Side-chain recognition between a minibinder and a putative acetyltransferase

The target was a putative acetyltransferase from Bacillota: MEIKFEEEQKRAAVYDGGKLIGQCVYEDKGDHWIITTTKVDLAYGGQGLGRKLVDTVASAAREKGARLRATCSYAAKVLTKPGYEDLR

The starting design was a helical minibinder of 93 residues: SDEFDYEKYLDLPLEEFIKEHMKHYAEVRARYPPDSPEAKRALEKALQDVLMLADDEFTDEETLSMLAEATKDVSPEVREILIDKFREVLARR

Structure prediction before any mutation:
């Protein structure tokens, strides 16, 4: 499976043979980004794909010097974990 | 409201956060029939969020054990629907 950062679509996306099976979508507010959706097809669970998608967005936000917020419960909970303090 | 007020619970340990998510689903079921769009969305949201959160910390067996504990205070009818649906999804992946 392949994870891509798709800047034009403002998302991290994961593909299985060209099929989109998960994504993490954000809004770019300039000094901060807001993750609004994190979804992974339930058939592809158990592989940590949701965390990898959030981390892909987080890496891009860091490169842009943006902080990272979330309005979806999954991403909001993930961002409370150690390793995200610099983005808060 | 119909949306889980997750911000209120962000400082809780993961198991307690999941418990509050399950209680919210139970509240939605008190207002809406199981075949309503509202109940279906709430169940799908709970499945998505809880399973993604569990992926990093628990095996499937540990996830089911944690969910049984998290739903022990939910009505038997709603608890049975939740547990059966989680078991079905975990068995298929």
């Amino acid at each position: 499976m392949e994870i891509k950062f798709e800047e034009e679509q403002k998302r991290a996306a994961v593909y299985d043979g060209g099929k989109l099976i998960g994504q993490c979508v954000y809004e770019d507010k300039g000094d901060h980004w807001i993750i609004t959706t994190t979804k992974v097809d339930l058939a592809y669970g158990g592989q940590g794909l949701g965390r990898k998608l959030v981390d892909t967005v987080a890496s891009a936000a860091r490169e842009k010097g943006a902080r990272l917020r979330a309005t979806c419960s999954y991403a909001a909970k993930v961002l409370t974990k150690p390793g995200y303090e610099d983005l808060r | 409201s119909d949306e889980f007020d997750y911000e209120k619970y962000l400082d809780l340990p993961l198991e307690e956060f999941i418990k509050e998510h399950m209680k919210h689903y139970a509240e939605v079921r008190a207002r809406y029939p199981p075949d309503s769009p509202e109940a279906k969305r709430a169940l799908e949201k709970a499945l998505q969020d809880v399973l993604m959160l569990a992926d990093d910390e628990f095996t499937d067996e540990e996830t089911l054990s944690m969910l049984a504990e998290a739903t022990k205070d939910v009505s038997p009818e709603v608890r049975e629907i939740l547990i059966d649906k989680f078991r079905e999804v975990l068995a298929r992946r």

The site on the target combined a strand and loop running from Thr38 to Gly46, the nearby helical residue Arg51, and a stretch from Ala70 to Lys81 whose helix carried Ser73, Tyr74, Ala76 and Lys77. All structures and binding effects described here were computed, and none was measured. Each step altered the best design so far, called the parent.

The first step was H21Y/A30E, in the binder's second helix. His21 had only grazed target Ser73, and Ala30 had no lasting target contact. With these swaps, the binder was predicted to bind more readily, and it became the parent. Tyr21 lay against Ser73, perhaps thanks to its longer reach, while Glu30 stayed out of the interface. Binder Leu14 also gained contact with target Lys77.

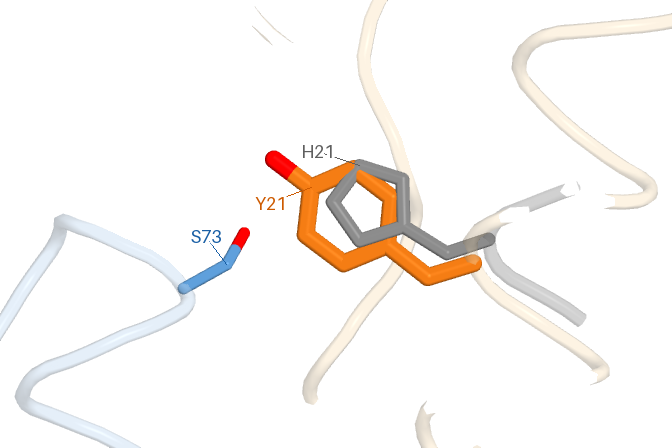
H21Y beside target Ser73, with the old side chain gray, the new one orange and the target blue. The close-ups each come from a single predicted structure, whose polar contacts are dashed; the discussion ignores those that don't recur across predictions.

L10D/F17D replaced binder Leu10, which had rested on target Ala76, Lys77 and Thr80, and binder Phe17, which also lay on Lys77. The pair was likely, relative to the parent, to be highly detrimental to binding. No reliable bound arrangement emerged. Although lysine is positively charged, its long hydrocarbon stem probably suited nonpolar neighbors better than short carboxylates.

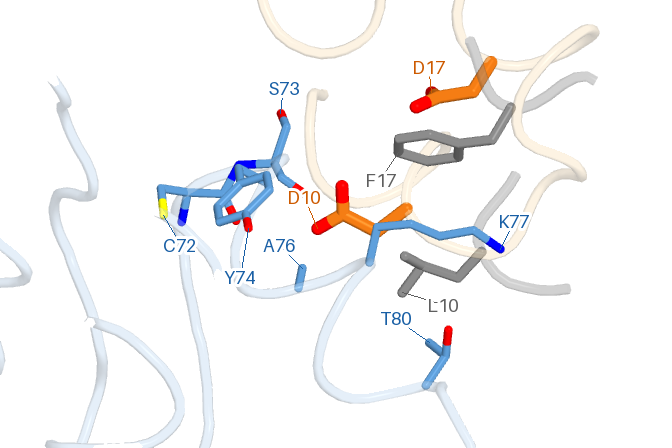
L10D/F17D laid onto the parent's pose, with target Cys72, Ser73, Tyr74, Ala76, Lys77 and Thr80.

Y21H took away the binder tyrosine that leaned on target Ser73. Placed in the parent, it shifted predicted binding unfavorably. The restored histidine scarcely reached the serine. Since Glu30 remained, the tyrosine appeared to have contributed to the earlier gain.

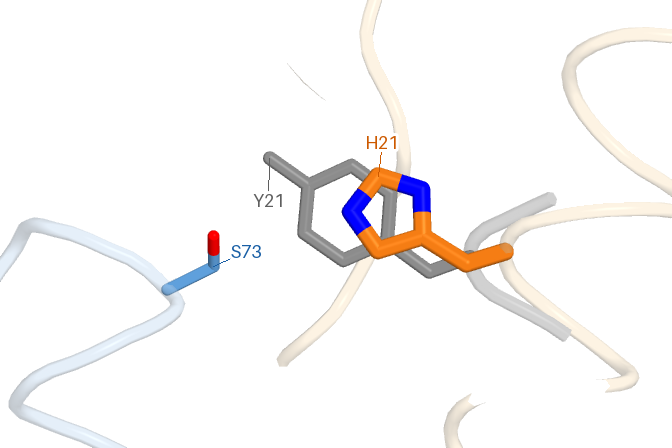
Y21H beside target Ser73.

L47F/L53D changed the binder's third helix, where Leu47 had touched target Leu42 and Leu53 had nestled against target Tyr74 and Lys77. The binder was now expected to bind far less readily. Phe47 still met Leu42, but Asp53 hardly reached either partner. Lost nonpolar contact at position 53 was a plausible cause, though the swaps were not separated.

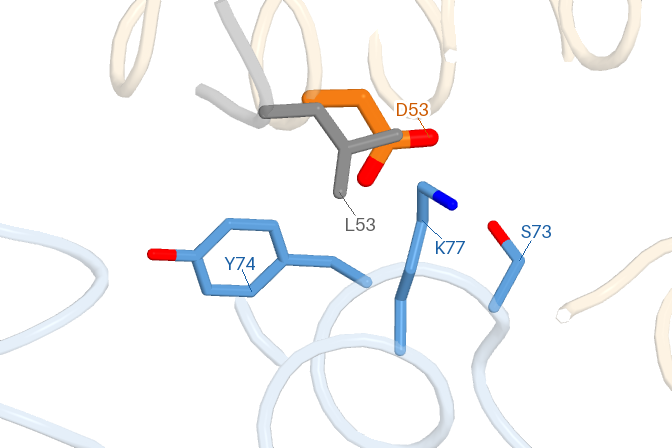
L53D with target Ser73, Tyr74 and Lys77.

F17K/L53F altered two binder residues adjoining target Lys77, the second also touching target Tyr74. Relative to the parent, the combination was predicted to be very harmful, and the complex could not be modelled with confidence. A positive charge near Lys77, crowding by the new ring, or both may have been responsible.

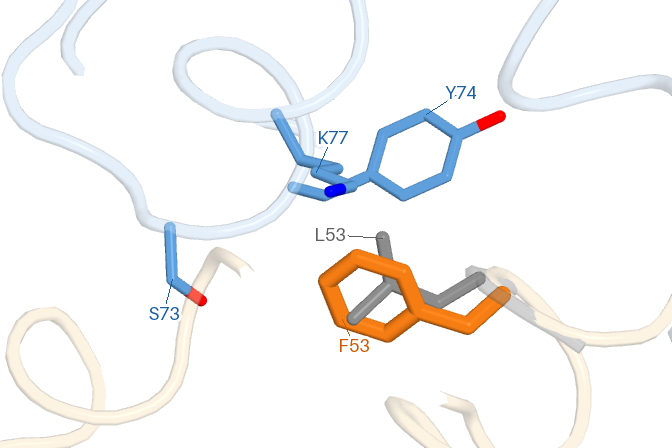
L53F with target Ser73, Tyr74 and Lys77.

Y6A/Q48N shortened two binder side chains. Tyr6 had covered target Thr71, Ser73 and Ala76, while Gln48 had hydrogen-bonded to the backbone of target Val40 and touched Leu42. Together the swaps left computed binding about where it was, and the parent was retained. Ala6 kept only the Ser73 contact, and Asn48 merely skimmed the target. Either the lost contacts mattered little or the two effects offset each other.

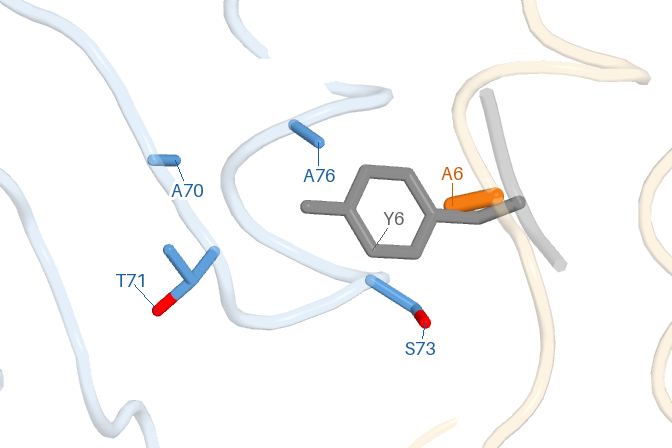
Y6A with target Ala70, Thr71, Ser73 and Ala76.

L53K changed only the binder leucine lying against target Tyr74 and Lys77. So altered, the binder was predicted to bind much less readily. It found no dependable placement, suggesting that this spot needed a nonpolar side chain and tolerated charge poorly.

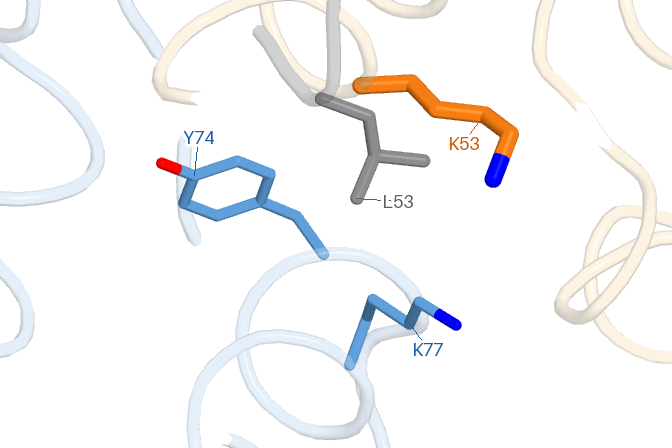
L53K with target Tyr74 and Lys77.

F17W/Q48L enlarged the binder ring on target Lys77 and removed the amide bonded to the backbone of target Val40. The pair was likely to be strongly detrimental compared with the parent. Trp17 touched target Ser73 and Lys77, while Leu48 met target Leu42 without the hydrogen bond. Excess bulk or lost polarity could have been the cost.

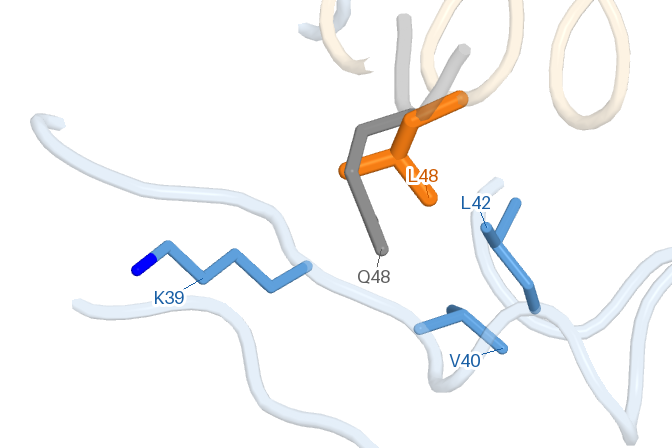
Q48L with target Lys39, Val40 and Leu42.

Y21H/Q48N revisited binder Tyr21, on target Ser73, and binder Gln48, on target Val40 and Leu42. Placed in the parent, the pair shifted predicted binding favorably and was carried forward. His21 now hydrogen-bonded to Ser73, whereas Asn48 only brushed target Lys39 and Leu42. Because Y21H alone had been unfavorable in the same parent, Q48N made the difference here. Its sparse contacts did not explain why, although the shorter amide may have let the histidine settle into place.

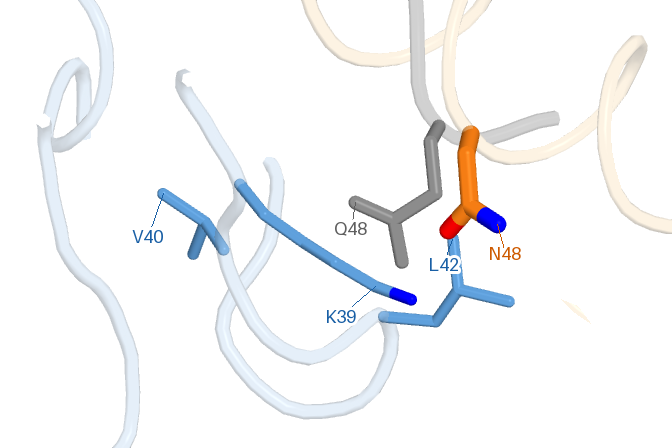
Q48N with target Lys39, Val40 and Leu42.

L10Q put a polar amide where binder Leu10 had lain against target Ala76 and Lys77. The binder was then expected to bind far less readily. Gln10 kept the backbone hydrogen bond to Lys77 but lost the packing, and binder Tyr6 and His21 lost their hydrogen bonds to the target. The leucine probably steadied this whole region.

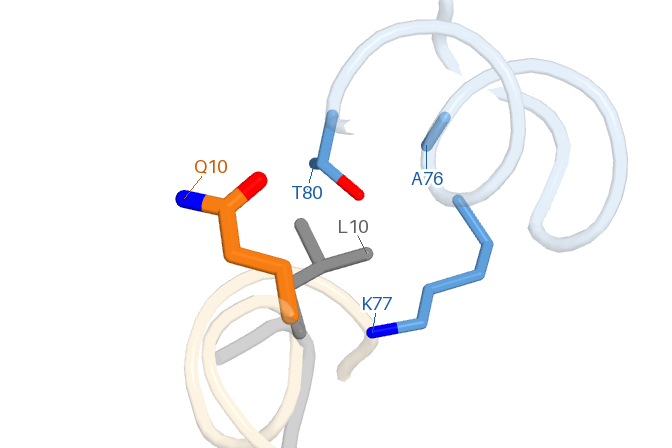
L10Q with target Ala76, Lys77 and Thr80.

L12F changed a binder loop residue whose backbone had hydrogen-bonded to target Lys77. Against the parent, it was predicted to be severely detrimental. That bond survived, but binder Tyr6 lost its hold on target Thr71 and Cys72 and met target Arg88. The larger ring may have acted indirectly, by displacing the binder's first helix.

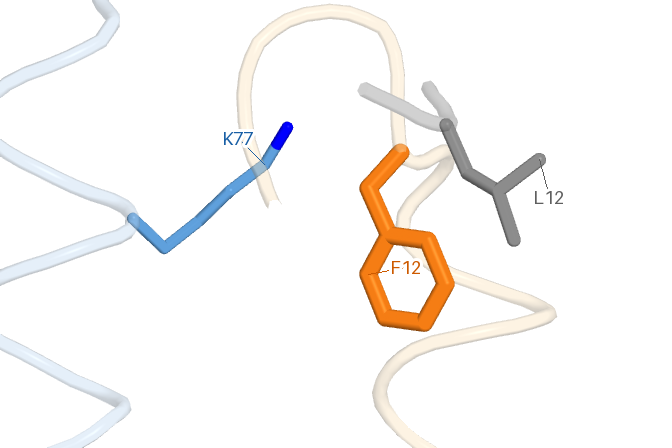
L12F beside target Lys77.

D56E lengthened binder Asp56, which had touched and hydrogen-bonded to target Tyr74. In the parent, this swap moved computed binding in a favorable direction, and it was kept. Glu56 preserved both interactions and added packing and a salt bridge with target Arg51. The extra methylene apparently let one acidic side chain serve both partners.

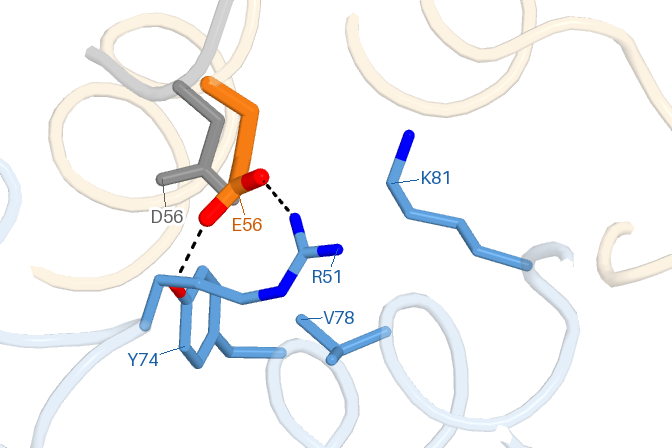
D56E with target Arg51, Tyr74, Val78 and Lys81.

N48Q/D49A changed binder Asn48, which had skimmed target Lys39, Val40 and Leu42, and binder Asp49, which had grazed target Ser73. The resulting binder was predicted to bind much less readily. It shifted on the target, with Gln48 hydrogen-bonding to Ser73 and Ala49 making no persistent contact. Binder Met52 left target Thr38 and Lys39, and binder Leu53 left target Tyr74, losses that probably outweighed the new bonds.

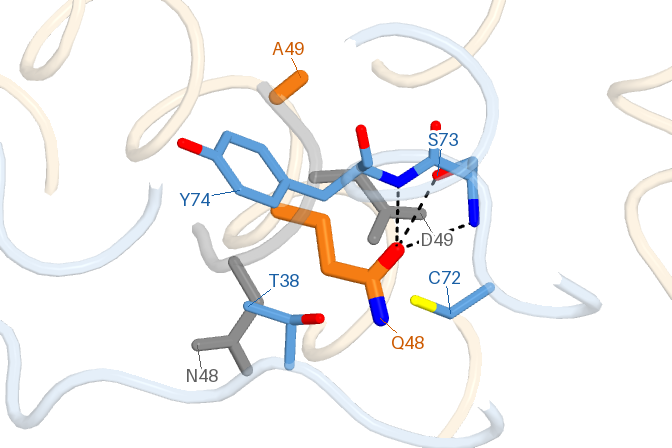
N48Q/D49A, with the old binder laid onto the new pose, beside target Thr38, Cys72, Ser73 and Tyr74.

Y6L/M52R replaced binder Tyr6, which had bonded to the backbone of target Thr71 and covered Cys72, Ser73 and Ala76, and binder Met52, which had spanned target Thr38, Lys39 and Tyr74. The pair was likely to be very damaging relative to the parent. No trustworthy complex resulted. Since Tyr6 had earlier been removed, alongside Q48N, with little net effect, a charged arginine near Lys39 was the likelier culprit, though this was not isolated.

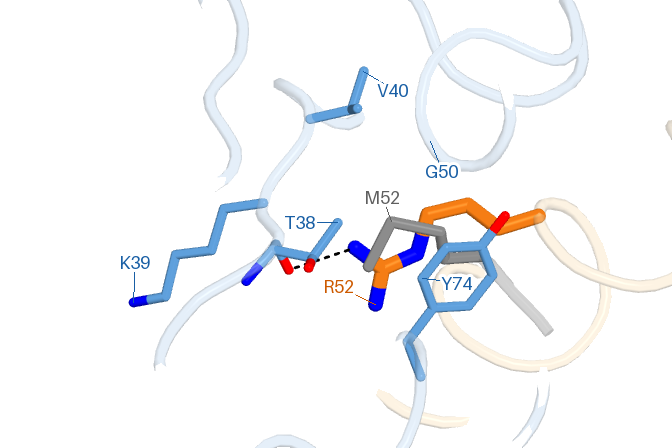
M52R with target Thr38, Lys39, Val40, Gly50 and Tyr74.

F17L exchanged the binder ring resting on target Lys77 for a smaller, branched side chain. Introduced into the parent, it shifted modelled binding unfavorably. Leu17 still touched Lys77, so the contacts offered no clear explanation, but a flat ring may have covered the lysine stem better.

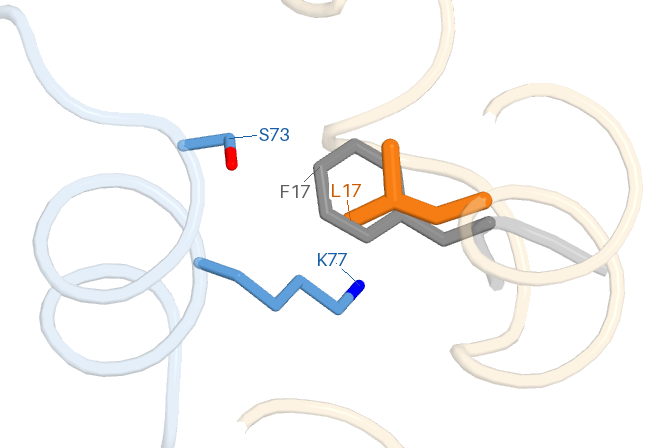
F17L with target Ser73 and Lys77.

E44G/N48I changed two residues of the binder's third helix that had lightly touched the target around Lys39. With them, the binder was predicted to bind far less readily. Neither new residue held a target contact, and binder His21 lost its bond to target Ser73. Glycine and the β-branched isoleucine may have disturbed the helix or its seating.

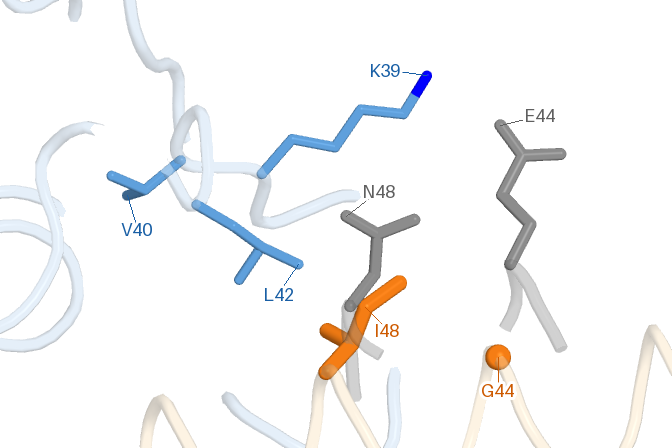
E44G/N48I with target Lys39, Val40 and Leu42.

The best design overall carried A30E/Q48N/D56E and was predicted, with a confidently modelled interface, to bind far better than the start: SDEFDYEKYLDLPLEEFIKEHMKHYAEVRERYPPDSPEAKRALEKALNDVLMLADEEFTDEETLSMLAEATKDVSPEVREILIDKFREVLARR

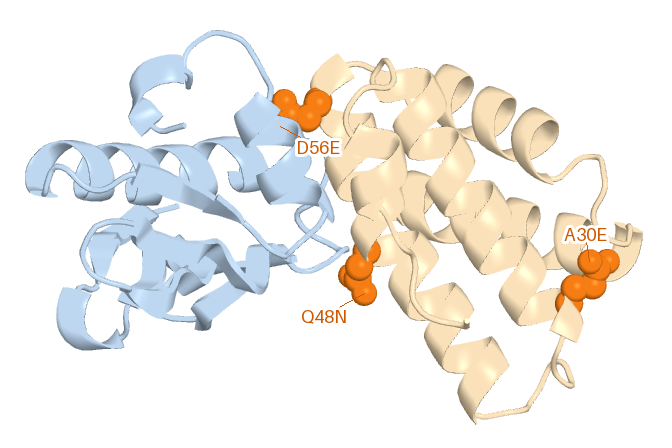
The final complex, with the target pale blue, the binder pale orange and the side chains that differ from the start as orange spheres.

The predictions favored a binder that surrounded target Lys77 and Tyr74 with nonpolar side chains: leucines at 10, 14 and 53, phenylalanine at 17 and methionine at 52. Single swaps supported this most directly at 10, 17 and 53. Around that core, they favored binder Glu56 reaching target Arg51 and Tyr74, and a short amide at 48 combined with binder His21 facing target Ser73. Binder Tyr6 also bonded to target Thr71, Asp55 to target Gly46 and Glu57 to target Lys81, although their individual worth was not established. The changes to avoid, by these predictions, were charged or polar groups in the nonpolar patch, a bulky ring at loop position 12, and swaps that bought new hydrogen bonds at the expense of the central packing.